# Side-chain substitutions in a nanobody against nucleoid-associated protein CEE35_06130

An exposed β-sheet with acidic and basic side chains lying close together is a demanding surface to bind. Water already solvates those groups well, so a binder has to compensate for the water it displaces while accommodating charges of both signs. The bacterial nucleoid-associated protein CEE35_06130 presents such a site, formed by strands and bordered by loop and helical residues. All structures and effects of sequence changes described here come from computational prediction, not measurement.

Target sequence: MIPDVSKLLRQFQKIQGEMKKVQEELAKEEVNGSSGGGMVEVTINGKFEVVDVRIEKKLLKGDDAEMLEDLILAAVNSAMSKVQELIKERLGQITGGLQLPGMGIPGLFG

Starting nanobody (VHH) sequence: DVQLQESGGGLVQAGGSLRLSCAASGSILSFRKVGWWRQAPGKEREFVARIRNAEPISLADSVKGRFTISIDSAENTLALQMNRLKPEDTAVYYCFADLDDRYWGQGTQVTVSS

The predicted pose of the binder on its target:
């Protein structure tokens, strides 16, 4: 008899459905990373796509390529950190609700 | 030539609400981005909220759940609804719009007292 396997499968299917809904919502959300008080901005959506980059024109008048490169790097990392946090919060709400009923087999799920 | 004018700033006690408006000389729906930055005394300017291509919205983490950004296409204005205001929200708030360049309003002061 395998009634516990059927229960586990239904719970996984429910969570997969919830994850698809969250992924669809995340695809519509964007985060704004920036550096230099907004001199460089990077926009990333919840699908990890960079959808916009803006560099303030005053930065392009200088001849300090290293400063521009540093500002771009900082803006990208700022945006990446924010999108990672957004995704963790949404996935944490789904996985935090996952409780497997007592299977009685120690060590099977760790 | 794009002209932006903010309104709705003022003094409010902590926990209160304000609604900022930004009027634009051209159609606000034609801009690639419209939004808000703020600058507190002695600090660098800071991103608050933005609408990109009239639909995707981005909010700074510090204002999520408290601020709402929207476009009123009938009035041709951008709005920022600010709820549960804190003293750290005190700043000059600037409307911006992106087309071929970024255009800024002159700013409106928001002061949140304890």

Numbering is sequential along each chain and follows no antibody scheme. In the starting model, binder Arg32 and Lys33 pair with target Asp52, binder Arg50 and Arg52 with target Glu30, and binder Arg102 with target Glu41. Each mutant is built on, and compared with, the best design so far, called the current lead.

## 1. Arginine in place of Lys33 and glutamine in place of Asp100

Binder Lys33, in CDR1, forms a salt bridge with target Asp52, while Asp100, in CDR3, only grazes target Lys57. Together, the substitutions are predicted to render the binder stickier toward the target, and both are carried forward.

Arg33 keeps the salt bridge, hydrogen-bonds to the backbone of target Val53 and lies against target Arg54 despite their like charges. Gln100 remains peripheral. Elsewhere, binder Arg50 gains a hydrogen bond to target Asn32, and binder Asp98 a salt bridge to target Arg54. Arginine's broad guanidinium group plausibly serves more partners than lysine's amine can, but neither substitution is tested alone.

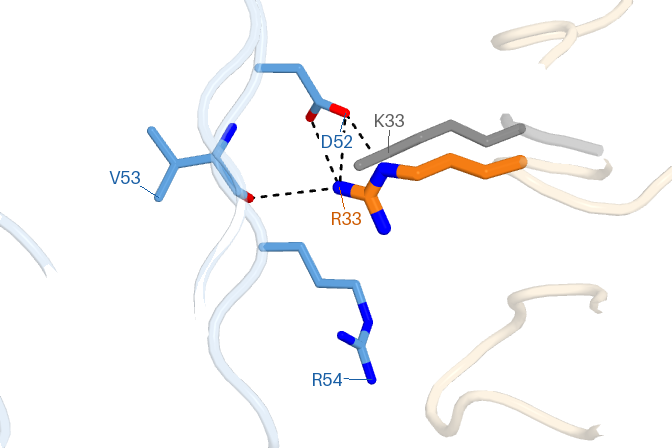
Arginine (orange) in place of binder Lys33 (gray), with target Asp52, Val53 and Arg54 in blue. Throughout, dashed lines are the polar contacts of just the one model drawn; the text follows the consensus of the predictions, so the two can differ.

## 2. Asparagine in place of Pro56

Binder Pro56, in CDR2, rests against target Glu30. The change increases the binder's predicted affinity for the target, and this mutant becomes the current lead.

Asn56 rests against the same glutamate, so the contacts do not explain the gain. Release of proline's backbone constraint may let the loop settle more favorably.

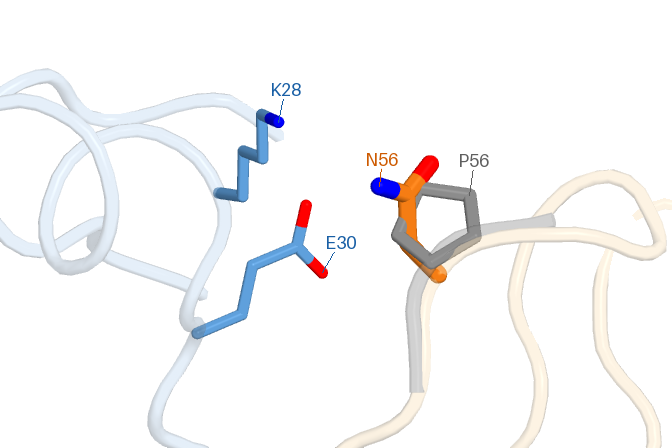
Asparagine in place of binder Pro56, with target Lys28 and Glu30.

## 3. Tyrosine in place of Arg52

Binder Arg52, in CDR2, forms a salt bridge with target Glu30 and lies against target Val51 and Asp52. With tyrosine in place, modelled binding is far weaker than for the current lead, and arginine stays.

The mutant cannot be placed reliably on the target. A rigid, neutral ring is probably a poor replacement for a flexible cation near two carboxylates.

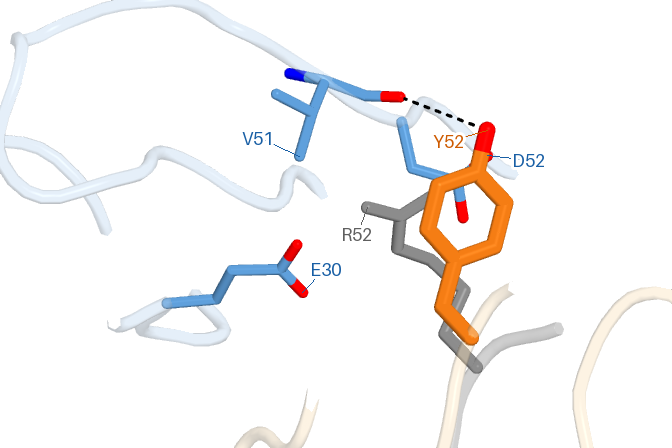
Tyrosine in place of binder Arg52, with target Glu30, Val51 and Asp52.

## 4. Asparagine in place of Arg102

Binder Arg102, in CDR3, pairs with target Glu41 and lies against the like-charged target Arg54. Asparagine is predicted to render the binder much less sticky and is not kept.

No dependable binding geometry emerges. The short amide presumably lacks both the reach and the charge to engage the glutamate.

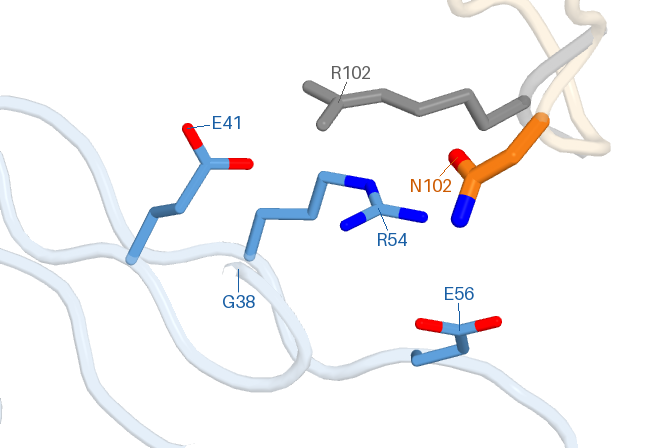
Asparagine in place of binder Arg102, overlaid on the earlier design's pose, with target Gly38, Glu41, Arg54 and Glu56.

## 5. Histidine in place of Ser58

In the current lead, Ser58 of CDR2 only brushes target Glu30 and Val31. The change sharply decreases computed affinity, so the lead stands.

His58 contacts target Glu30, Val31 and Asn32 and hydrogen-bonds to the backbone of the first and last, while binder Arg45 loses its hydrogen bond to the backbone of target Gly37. The larger ring may win its local contacts at the expense of the overall fit.

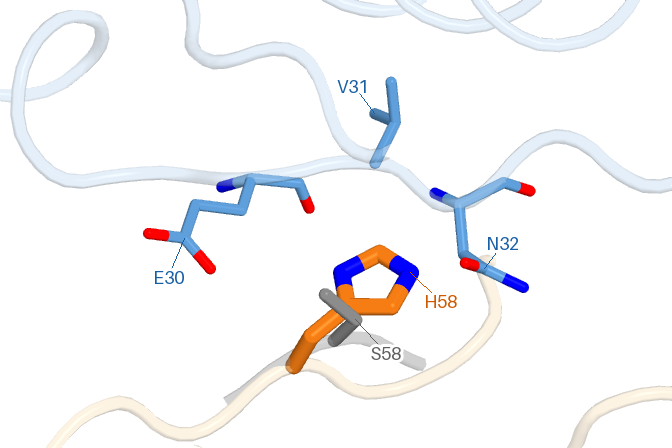
Histidine in place of binder Ser58, with target Glu30, Val31 and Asn32.

## 6. Serine in place of Arg33

Binder Arg33 engages three consecutive strand residues of the target: Asp52, Val53 and Arg54. With serine in place, predicted binding is far weaker than for the current lead, which is retained.

Ser33 makes no persistent contact with the target. It is probably too short to reach the strand, and it has no charge for a salt bridge.

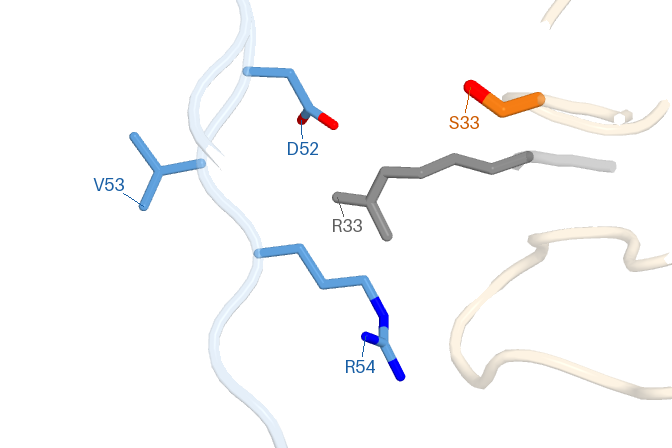
Serine in place of binder Arg33, with target Asp52, Val53 and Arg54.

## 7. Phenylalanine in place of Arg33 and arginine in place of Asn56

Binder Arg33 bonds to target Asp52 and the Val53 backbone, while binder Asn56 leans on target Glu30. The two substitutions are expected to render the binder far less sticky, and neither is kept.

The modelled complex is too uncertain to assign contacts. Phenylalanine cannot supply arginine's polar bonds, which makes it a likely cause, although this mutant does not separate the two changes.

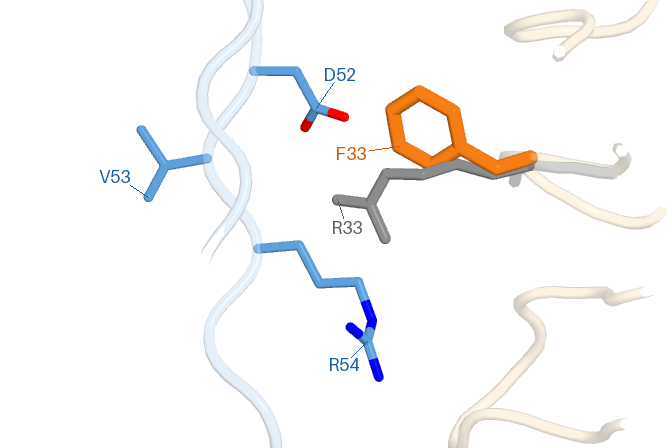
Phenylalanine in place of binder Arg33, overlaid on the earlier design's pose, with target Asp52, Val53 and Arg54.

## 8. Threonine in place of Arg33

Binder Arg33 reaches across to the target strand running from Asp52 to Arg54. The change to threonine greatly decreases predicted affinity and is dropped.

The binder's position on the target is unresolved. As with serine, a short hydroxyl-bearing side chain seems unable to stand in for arginine.

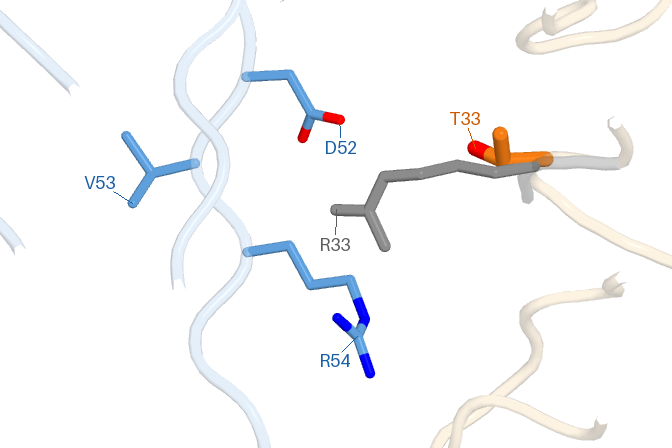
Threonine in place of binder Arg33, overlaid on the earlier design's pose, with target Asp52, Val53 and Arg54.

## 9. Serine in place of Asn56

Binder Asn56 sits against target Glu30. With serine in place, modelled binding is about the same as for the current lead, so asparagine remains.

Ser56 scarcely reaches the glutamate. This suggests that the earlier gain owes more to removing proline than to any contact specific to asparagine.

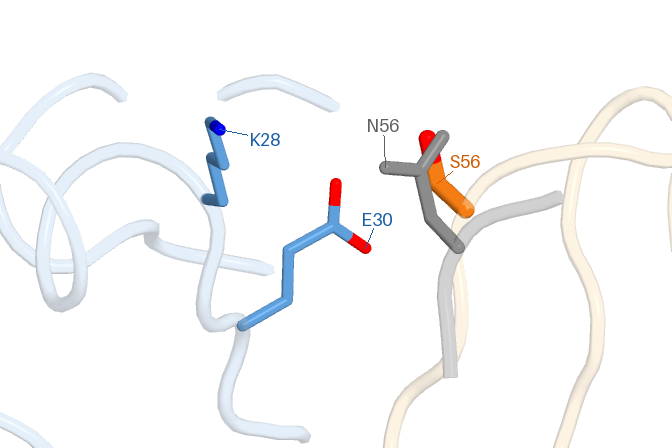
Serine in place of binder Asn56, with target Lys28 and Glu30.

## 10. Tyrosine in place of Arg32

Binder Arg32, in CDR1, forms a salt bridge with target Asp52. Tyrosine is predicted to render the binder less sticky and is not adopted.

Tyr32 finds no lasting partner on the target. The lost ion pair probably matters even though binder Arg33 can address the same aspartate.

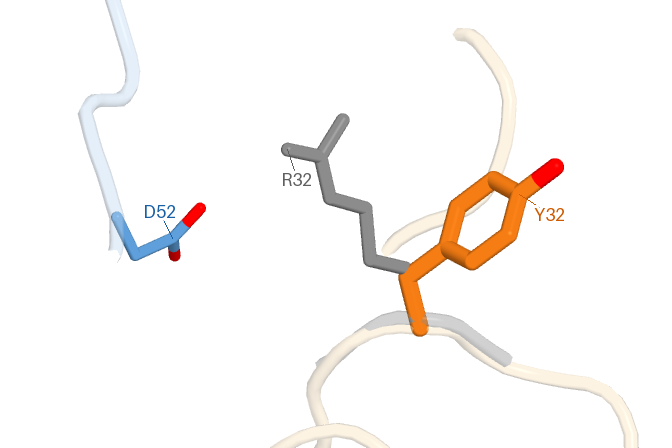
Tyrosine in place of binder Arg32, with target Asp52.

## 11. Aspartate in place of Arg33

Binder Arg33 holds its positive charge beside both Asp52 and Arg54 of the target. Reversing that charge decreases computed affinity, and the lead is unchanged.

Asp33 lies near the like-charged target Asp52 and makes none of arginine's bonds. Binder Arg52 gains a salt bridge to that aspartate but leaves target Val51, binder Glu44 meets target Gly37, and binder Arg50 loses its hydrogen bond to target Thr43. The penalty is milder than with serine or threonine, perhaps because this rearrangement partly compensates. Charge alone therefore does not explain the preferences here.

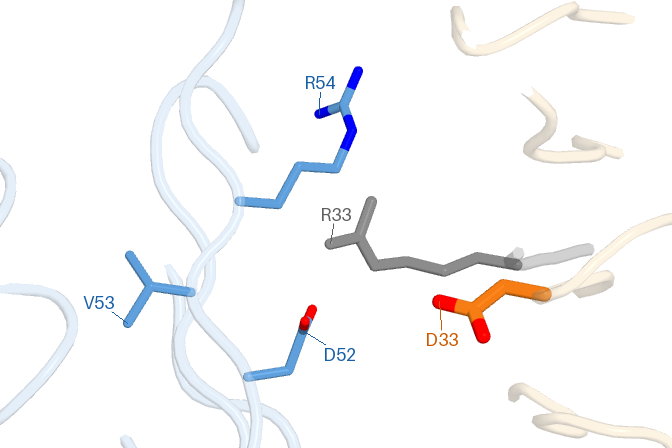
Aspartate in place of binder Arg33, with target Asp52, Val53 and Arg54.

## 12. Asparagine in place of Arg52

Binder Arg52 spans target Glu30, Val51 and Asp52. With asparagine in place, predicted binding is far weaker than for the current lead, and arginine is retained.

Asn52 has no stable contact with the target, and binder Arg33 loses its hydrogen bond to the target Val53 backbone. Taken with the tyrosine mutant, this points to a need for both length and positive charge.

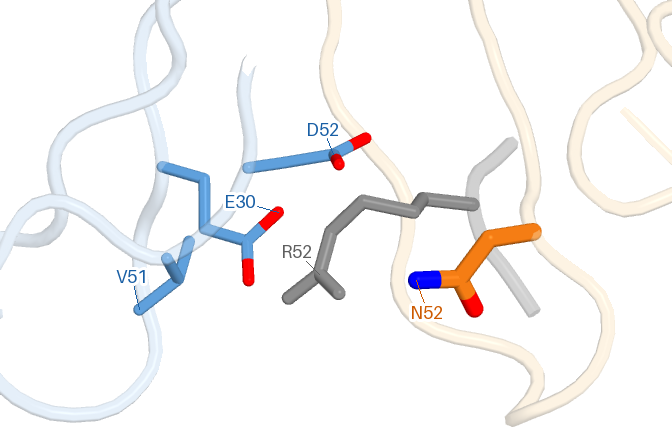
Asparagine in place of binder Arg52, with target Glu30, Val51 and Asp52.

## 13. Lysine in place of Glu55 and arginine in place of Asn56

In the binder's CDR2, Glu55 makes no consistent target contact, and Asn56 touches target Glu30. Together, the substitutions are predicted to leave the binder about as sticky as before, and neither is carried forward.

Lys55 stays unengaged, while Arg56 touches the glutamate and adds a hydrogen bond to the backbone of target Lys28. Extra positive charge apparently offers little here. The tolerance of Arg56 also supports, without proving, phenylalanine as the cause of the loss in mutant 7.

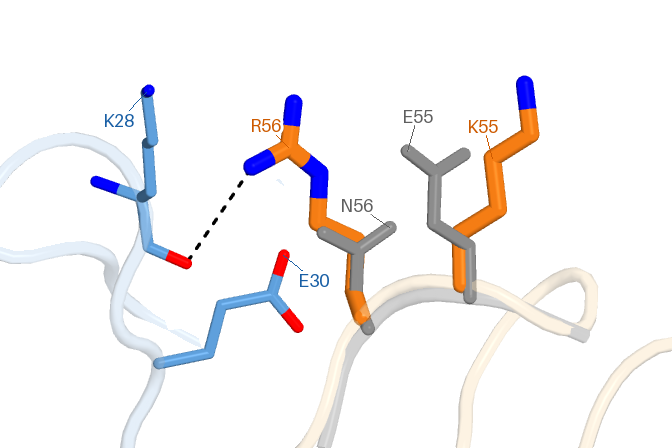
Arginine in place of binder Asn56 and lysine in place of binder Glu55, with target Lys28 and Glu30.

## 14. Alanine in place of Ser58

Binder Ser58 makes only glancing contact with target Glu30 and Val31. The change increases predicted affinity, and this mutant becomes the current lead.

Ala58 nestles against both residues, although binder Arg50 loses its hydrogen bond to target Asn32. A methyl group may fit this spot without the cost of desolvating a hydroxyl or accommodating histidine's bulk.

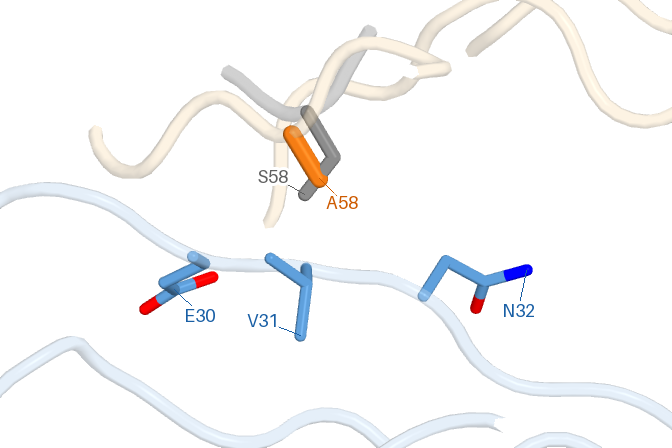
Alanine in place of binder Ser58, with target Glu30, Val31 and Asn32.

## 15. Aspartate in place of Leu59

Binder Leu59, in CDR2, just skims target Glu30. With aspartate in place, modelled binding is about the same as for the current lead, so leucine stays.

Asp59 is equally marginal, and probably too exposed to solvent for its charge to matter much.

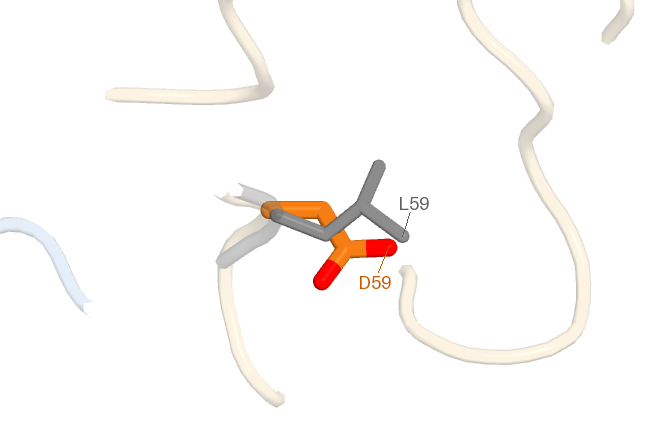
Aspartate in place of binder Leu59, with no target residue near enough to be drawn.

## 16. Asparagine in place of Arg102, in the Ala58 background

Binder Arg102 still pairs with target Glu41 and lies against target Arg54. Asparagine is again predicted to render the binder far less sticky and is not kept.

The binder shifts on the target, with Asn102 touching target Glu56 and hydrogen-bonding to the backbone of target Lys57. The charge of binder Arg33 is no longer close to target Arg54, and binder Asp101 stops resting on target Lys57. The original salt bridge thus appears to help hold the binder's orientation.

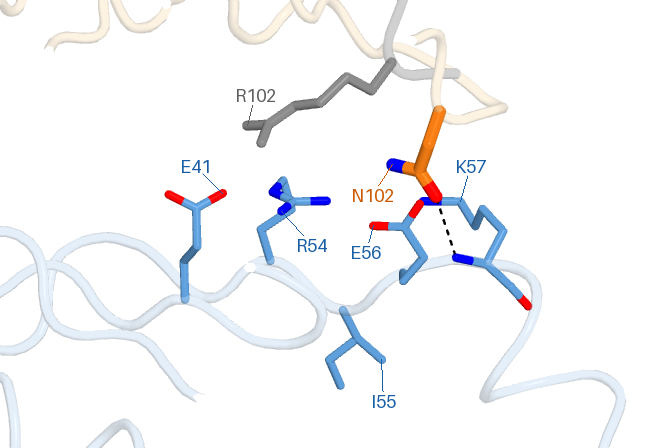
Asparagine in place of binder Arg102, with target Glu41, Arg54, Ile55, Glu56 and Lys57.

## The resulting design and the target's preferences

Mutant 14 is the best design overall. It carries arginine in place of Lys33, asparagine in place of Pro56, alanine in place of Ser58 and glutamine in place of Asp100. Its predicted binding is far stronger than that of the starting nanobody, and its interface is modelled with moderate confidence.

Final sequence: DVQLQESGGGLVQAGGSLRLSCAASGSILSFRRVGWWRQAPGKEREFVARIRNAENIALADSVKGRFTISIDSAENTLALQMNRLKPEDTAVYYCFADLQDRYWGQGTQVTVSS

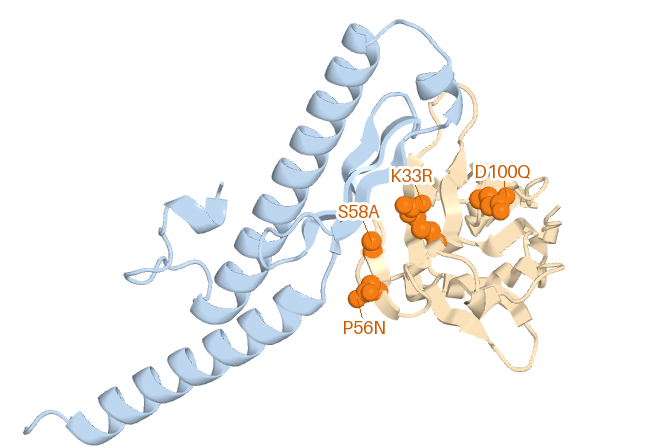
The whole final complex, with the target in pale blue, the binder in pale orange and side chains that differ from the start as orange spheres.

The predictions favor long, positive side chains that reach the sheet's carboxylates: binder Arg32 and Arg33 for target Asp52, binder Arg52 for target Glu30, and binder Arg102 for target Glu41. Every mutant that replaces one of these arginines fares worse. Binder Trp37, Phe47, Arg50 and Asp101 also make contacts, the last a salt bridge with target Lys57, but they are never varied. Binder Gln100 forms a backbone hydrogen bond with that lysine, though its separate contribution is unknown.

Beside target Glu30, the predictions favor a small nonpolar side chain at binder position 58 and a residue such as asparagine or serine at position 56. They show no benefit from the charges introduced at binder positions 55, 56 and 59. They argue against proline at 56, a bulky residue such as histidine at 58, and short or aromatic replacements for the anchoring arginines.